# Nanobody replacements against chloroplast translation initiation factor IF-1

Target, chloroplastic IF-1 from Chlorophyceae: MNQLKKSFSPTEGKKDQNNLINDPQKNKQKKQKKLVDMEGLVTHNLSNGKFRLKLENGVEVIGHLSGKIRQNRIKIVVGDKVTVELSPYDLTKGRITYRHR

Starting nanobody: QVQLQESGGGLVQAGGSLRLSCAASGRTSSILFMGWFRQAPGKEREFVATVMRSGDFTVYADFVKGRFTLSRDNAKNMVYLQMNSLKPEDTAVYYCGALVSLTRAVAPSDYSYWGQGTQVTVSS

A model of the two together, with the target as the first chain:
Amino acid sequence: MNQLKKSFSPTEGKKDQNNLINDPQKNKQKKQKKLVDMEGLVTHNLSNGKFRLKLENGVEVIGHLSGKIRQNRIKIVVGDKVTVELSPYDLTKGRITYRHR
Amino acid sequence: QVQLQESGGGLVQAGGSLRLSCAASGRTSSILFMGWFRQAPGKEREFVATVMRSGDFTVYADFVKGRFTLSRDNAKNMVYLQMNSLKPEDTAVYYCGALVSLTRAVAPSDYSYWGQGTQVTVSS
């Protein structure tokens, strides 16, 4: 097998396959695009759209209402089962995105 | 209180495949994520892939570029890393880690439990 260390010339620039993205600022902020959804039970209302949640694995997290939940005026109360969105880069804060039932 | 045991490492030629396995035992209900990290000589341990124990979300490092697939079997407390299209730069000790706190799933310093590691060597 031949050497190598020579890197190869055929540098085909990637085509601009991102035409679906119309906002370059969103591309620069994609560090947290790989978000994790978990289910949790609302255990406390902490006011100002924040809630303490107990996840199905028993760990507690603080969740805040998403803009979609606020826009649709969905009320979250103690005892609700919710979906919380977490970033693998910072699991200490969650975003409540869906109320079940 | 969590014990992790890796297996499946070995010597393989570039372009080849290996499948790593990690078995968790002990207080496995405390595990939030199980993941794979790797460490080449003289380098820091770096993130490869991790998967949530509950929920269906898997995270890969950018260098994986679709070559590796992480899967799990929660009933057996196992995770598997299928590594395809291996390159010499993938040569490292691969460690299985368990995250038990909601901190950072991609940061090796936040993982509390580790296996002994399994060597992967990719020859050109």

The site comprised target strand residues V36, D37, M38, L55 and V59, with loop residues K34, L35, E56, N57 and P88 to T92. Numbering runs sequentially along each chain, without an antibody scheme. All structures and outcomes were computational predictions, and none was measured.

At the start, the binder's CDR1 set L32 against target N57 and V59, and F33 against target L91. In CDR2, M52 touched target V36 and M38, while F57 lay across target K34, L35, V36 and P88. CDR3 residues 102 to 106 ran along the target's P88 to L91 loop. Each trial was compared with the baseline, the best design up to that point.

Trial 1. L102N/T103I in CDR3 scored below the baseline. Binder L102 had rested against target V59, V61 and L91, and T103 had made a backbone hydrogen bond with target L91. The variant could not be placed reliably. A polar asparagine probably suited that hydrophobic patch poorly, but the two replacements were not separated.

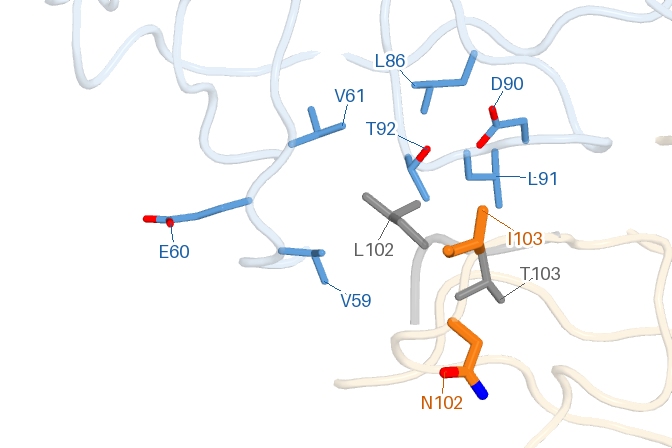
L102N/T103I laid onto the earlier pose near target V59, V61 and L91, with old side chains gray, new ones orange and target residues blue. In every panel, a dashed line is a polar contact in that particular model; the discussion ignores those that don't recur across predictions.

Trial 2. L32I/F57Y was predicted to bind worse. The replacements moved a branch point at binder position 32, beside target N57 and V59, and added a hydroxyl to the ring covering target K34 to V36 and P88. Both were chemically modest, yet no dependable pose emerged to show which had mattered.

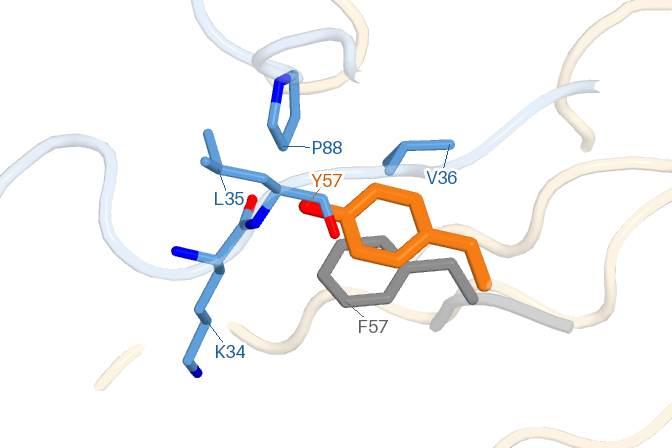
F57Y laid onto the earlier pose, with target K34, L35, V36 and P88.

Trial 3. With L32F/G55K, predicted affinity increased greatly, and this became the baseline. The pose shifted, though binder F32 kept the leucine's partners, target N57 and V59. In CDR2, G55 had made no steady contact, whereas K55 hydrogen-bonded to the backbone of target D37 and lay against D37 and M38. That new reach was a plausible source of the gain, although the larger F32 may have contributed.

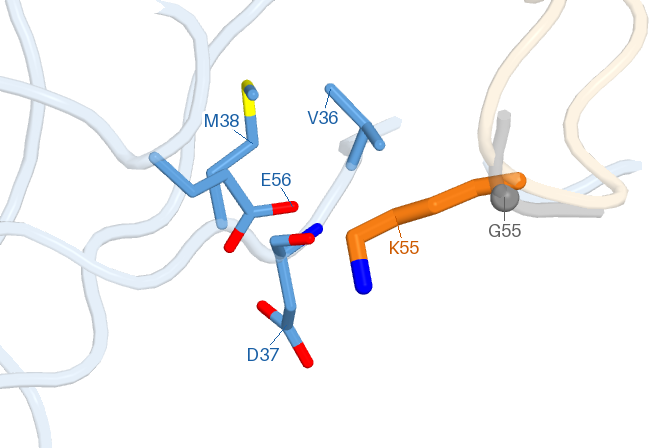
G55K near target V36, D37, M38 and E56, with the old binder laid onto the new pose.

Trial 4. K55R left predicted affinity essentially unchanged, and lysine was kept. The arginine preserved the hydrogen bond to the target D37 backbone, while leaning on target V36 instead of D37 and M38. Either long, positively charged donor appeared to serve.

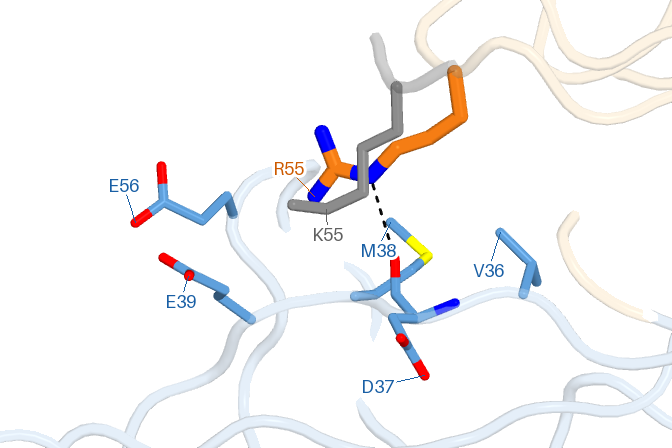
K55R among target V36, D37, M38, E39 and E56.

Trial 5. S101R strengthened the modelled interaction and was carried forward. Neither serine nor arginine at this CDR3 position made steady contact with the target, so the contacts did not explain the gain.

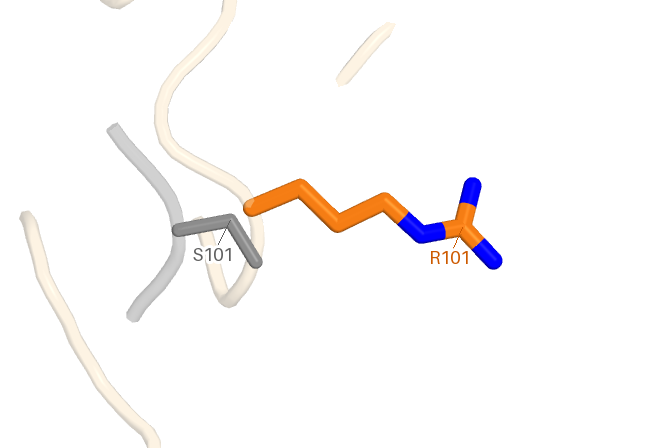
S101R, with no target residue close enough to be drawn.

Trial 6. T103A/V106L scored below the baseline. Binder A103 retained the backbone hydrogen bond with target L91, and L106 touched target P88 as well as the valine's partner, Y89. The pose shifted, also bringing binder L102 against target V61. These added contacts brought no benefit, and the cause of the loss was unclear.

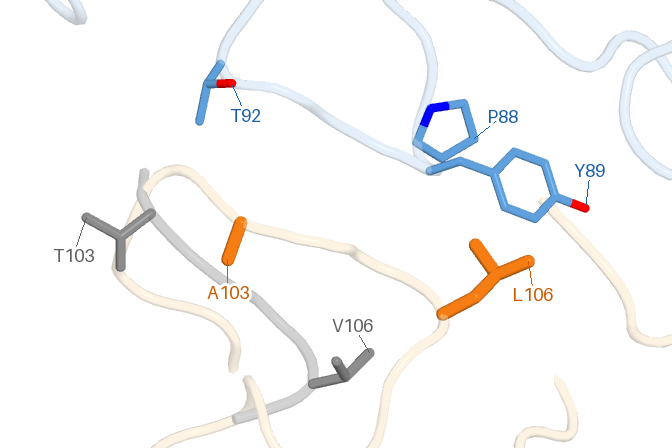
T103A/V106L beside target P88, Y89 and T92.

Trial 7. The modelled interaction got weaker with F32W/R104N. Binder W32 kept target N57 and V59 and extended to L55 and L86, while N104 touched target Y89 as the arginine had. The pose moved. The bulky indole may have displaced the binder, or the shorter asparagine may have covered the tyrosine less well.

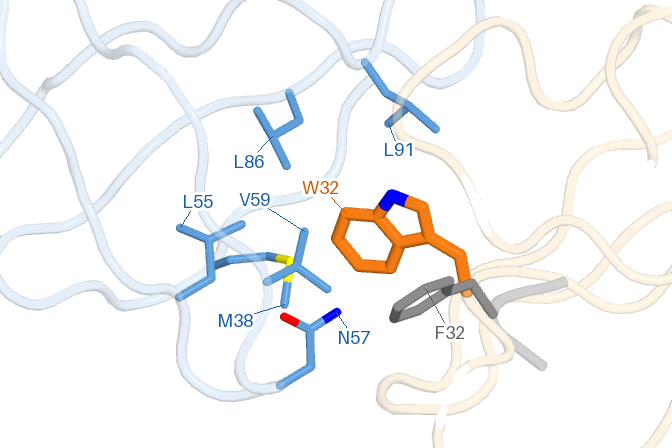
F32W near target L55, N57, V59 and L86.

Trial 8. K55V decreased predicted affinity. In the current baseline, binder K55 hydrogen-bonded to the target D37 backbone, touched M38 and formed a salt bridge with E56. Valine only grazed target V36 and E56 in a shifted pose. This single replacement showed that the lysine mattered, probably through reach and polar bonding that a short hydrocarbon cannot supply.

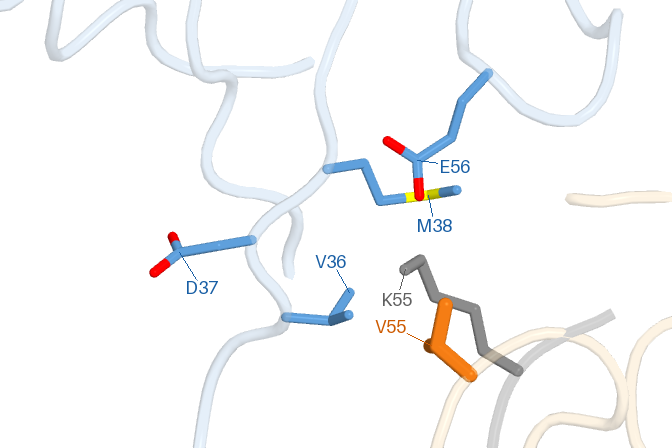
K55V with target V36, D37, M38 and E56.

Trial 9. F57L/V59I was predicted to bind much worse. Binder F57 had spanned target K34 to V36 and P88, and binder V59 had also met P88. The variant had no trustworthy placement. Both positions stayed hydrophobic, suggesting that shape mattered here too.

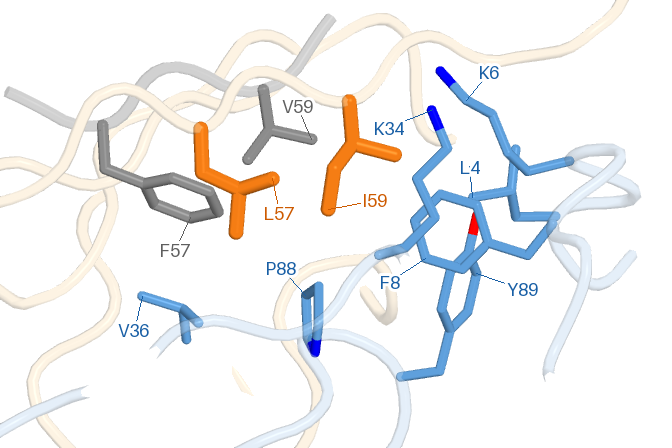
F57L/V59I with target residues including K34, V36, P88 and Y89.

Trial 10. F57N alone scored far below the baseline. Of the ring's target partners, the asparagine kept only V36. As the pose shifted, binder K55 lost target M38, while binder V106 gained target P88. A small polar amide apparently could not replace the broad nonpolar face of phenylalanine.

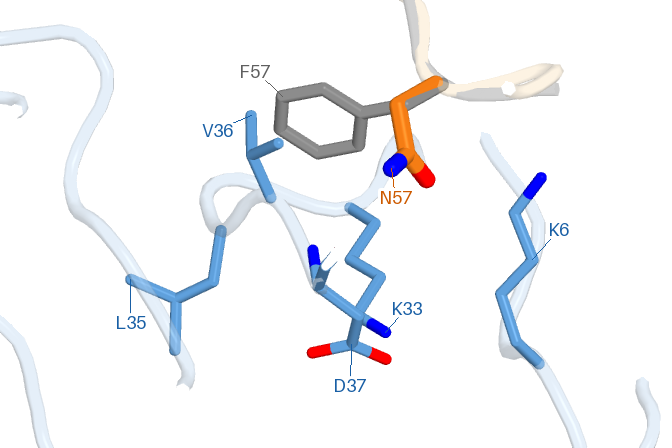
F57N near target L35, V36 and D37, with the old binder laid onto the new pose.

Trial 11. Predicted affinity fell sharply with F33E/T103Y. Both binder positions had engaged target L91, F33 by nonpolar contact and T103 through its backbone, and the variant's position on the target was uncertain. A carboxylate beside leucine was a likely liability, though the bulky tyrosine could also have interfered.

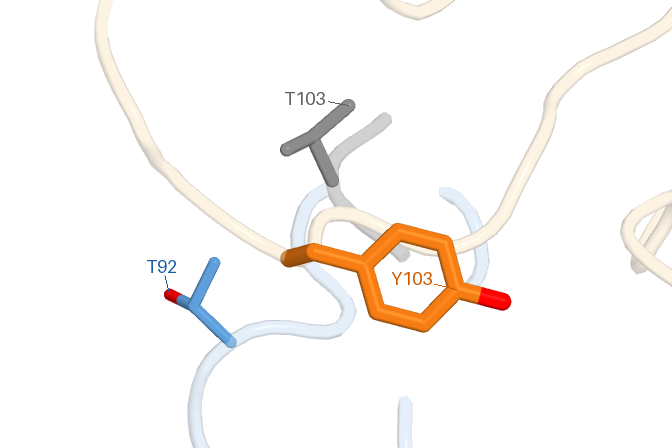
T103Y laid onto the earlier pose, beside target T92.

Trial 12. F57M made the modelled interaction much weaker. Methionine still reached target K34, L35, V36 and P88, so the set of partners did not explain the loss. A flexible chain may have filled the space less well than a flat, rigid ring.

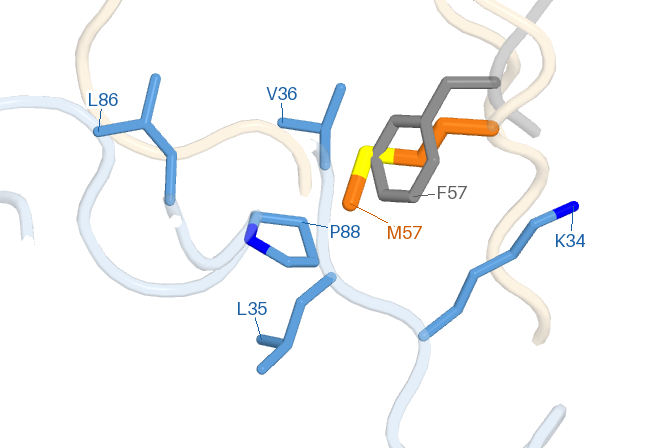
F57M with target K34, L35, V36, L86 and P88.

Trial 13. K55M/F57D scored far below the baseline. Methionine lacked the charged group with which binder K55 had engaged target D37 and E56, and aspartate replaced the ring lying over target V36 and P88. No reliable complex was obtained, and either change could have been responsible.

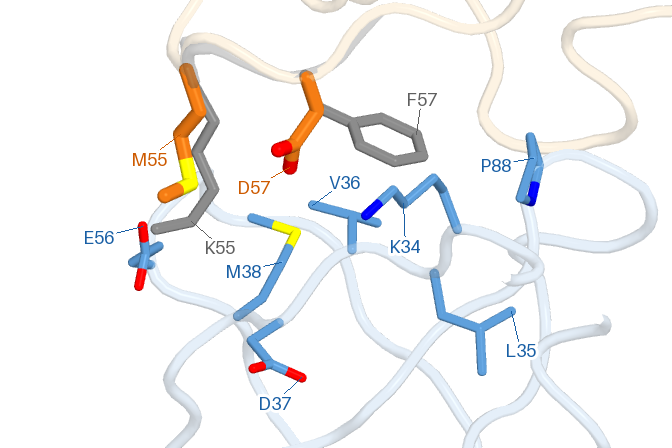
K55M/F57D laid onto the earlier pose, near target V36, D37, E56 and P88.

Trial 14. K55N/F57V was predicted to bind far worse. Binder N55 merely brushed target D37 and E56, without the lysine's hydrogen bond or salt bridge, and binder V57 held only target V36. Both side chains seemed too short to maintain the CDR2 contacts.

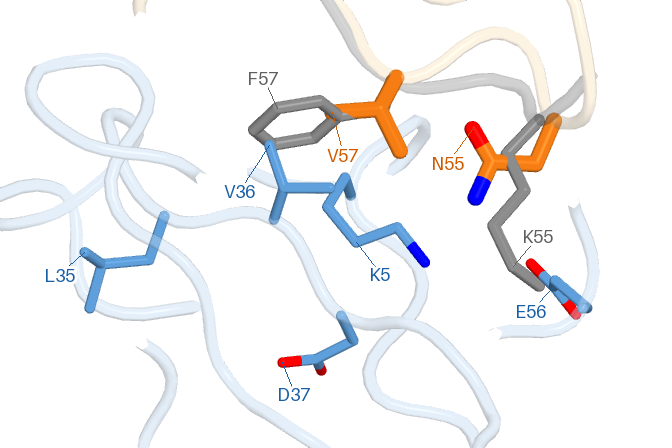
K55N/F57V near target L35, V36, D37 and E56, with the old binder laid onto the new pose.

Trial 15. T58D/S112A increased predicted affinity and became the baseline. Binder T58 had made no steady contact, but D58 formed a salt bridge and a backbone hydrogen bond with target K34. The pose shifted, and binder V106 gained target P88. Position 112 in CDR3 had no steady target contact before or after, so the new charge pair was the likelier cause, although it was not tested alone.

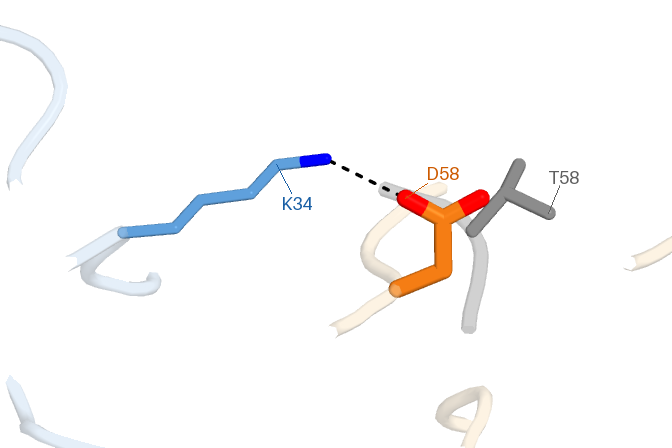
T58D beside target K34.

Trial 16. With K55V/R104K, the modelled interaction became much weaker. Binder K104 kept the arginine's contact with target Y89. In a shifted pose, binder V55 only skimmed target V36 and E56, giving up the D37 hydrogen bond, the E56 salt bridge and the M38 contact. This agreed with trial 8, though R104K may have added to the loss.

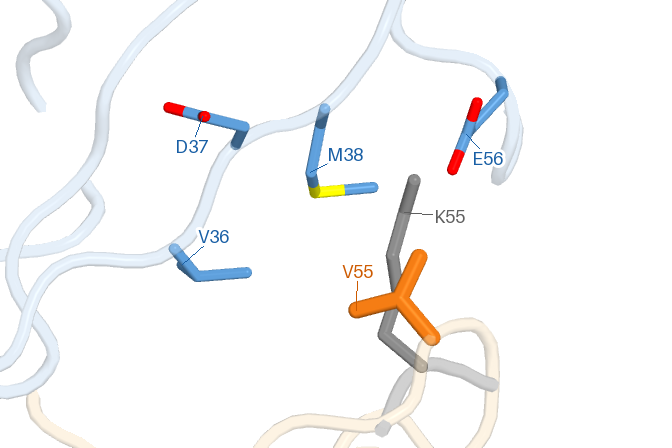
K55V near target V36, D37, M38 and E56.

Trial 17. F57D on its own scored far below the baseline. The ring's contacts with target K34 to V36 and P88 gave way to an unresolved placement. Although target K34 was close, this position apparently called for nonpolar surface more than for an opposite charge.

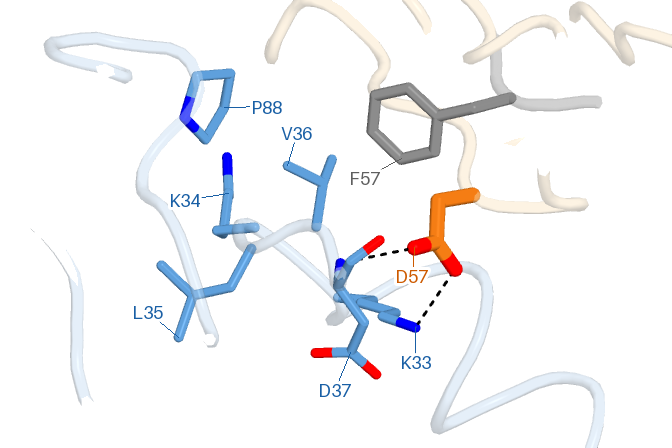
F57D with target K33 to D37 and P88.

Trial 18. F57I/L102F scored about level with the baseline and was not kept. Binder I57 retained only target V36, but F102 added target L55 and L86 to the leucine's partners, V59 and L91. In the shifted pose, binder K55 lay against target E56 but left M38, binder F32 left target N57, and the salt bridge from binder D58 to target K34 broke. Fuller coverage of the hydrophobic patch by F102 may have offset the CDR2 losses, but neither replacement was tried alone.

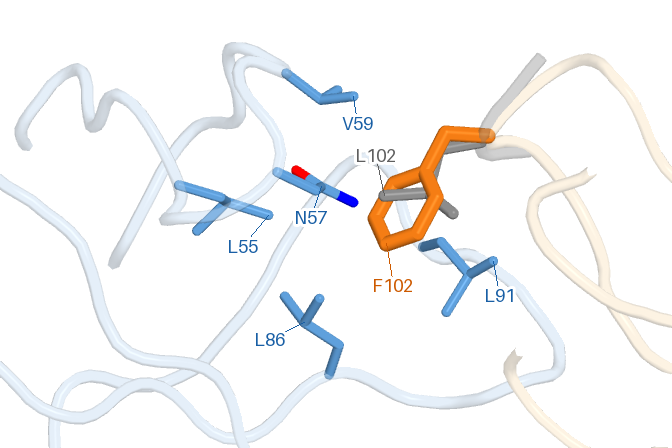
L102F among target L55, N57, V59, L86 and L91.

Trial 19. K55D/F57W greatly decreased predicted affinity. Binder W57 kept the phenylalanine's partners and added target L91, whereas D55 made only glancing contact with target V36. The pose shifted, and binder D58 lost its salt bridge with target K34. Repulsion between binder D55 and target D37 and E56 was a plausible cause, so tryptophan could not be judged separately.

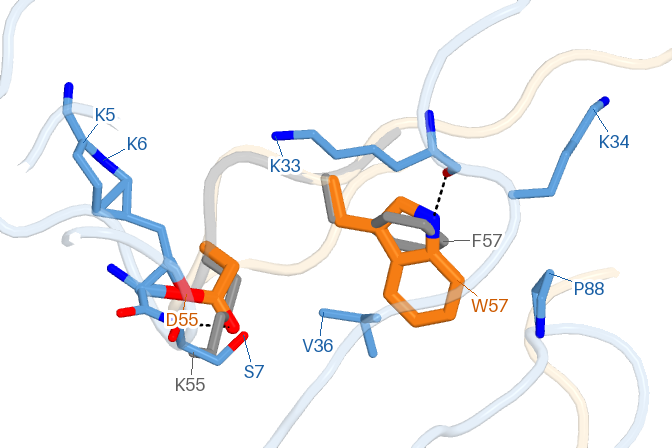
K55D/F57W near target K34, V36 and P88, with the old binder laid onto the new pose.

The best design overall came from trial 15 and carried L32F/G55K/T58D/S101R/S112A. It was predicted to bind far better than the starting nanobody, with a confidently modelled interface.

Final nanobody: QVQLQESGGGLVQAGGSLRLSCAASGRTSSIFFMGWFRQAPGKEREFVATVMRSKDFDVYADFVKGRFTLSRDNAKNMVYLQMNSLKPEDTAVYYCGALVRLTRAVAPSDYAYWGQGTQVTVSS

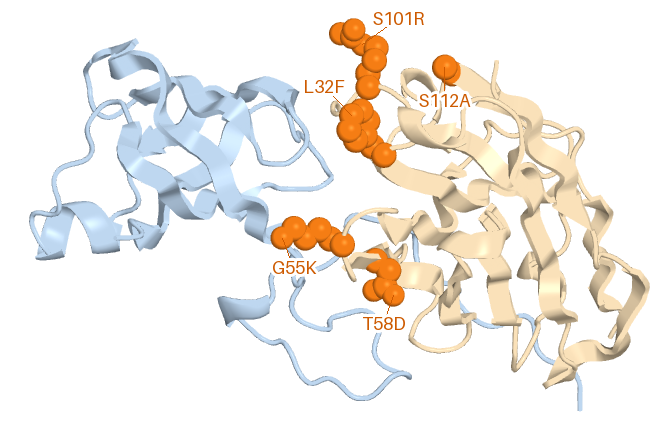
The final complex, with the target pale blue, the binder pale orange and side chains that differ from the start as orange spheres.

The predictions favored a CDR2 that combined an aromatic ring with well-placed charges. Binder position 57 did best as phenylalanine, covering target K34 to V36 and P88. Position 55 suited lysine or arginine, long enough to reach the target D37 backbone near acidic E56. Aspartate at 58, introduced together with S112A, paired with target K34.

Elsewhere, the favored design presented binder F32, F33 and L102 to the largely hydrophobic surface around target V59 and L91. Binder T103 and A105 made backbone hydrogen bonds to target L91 and P88, with R104 and V106 against target Y89. Arginine at binder 101 helped without a steady contact, and phenylalanine at 102 remained an untested possibility on its own.

The predictions argued against asparagine, aspartate or methionine at binder 57 and against short side chains at 55. Less firmly, since the evidence came from paired replacements, they disfavored polar residues at 33 and 102. Reaching more target residues did not by itself improve predicted binding.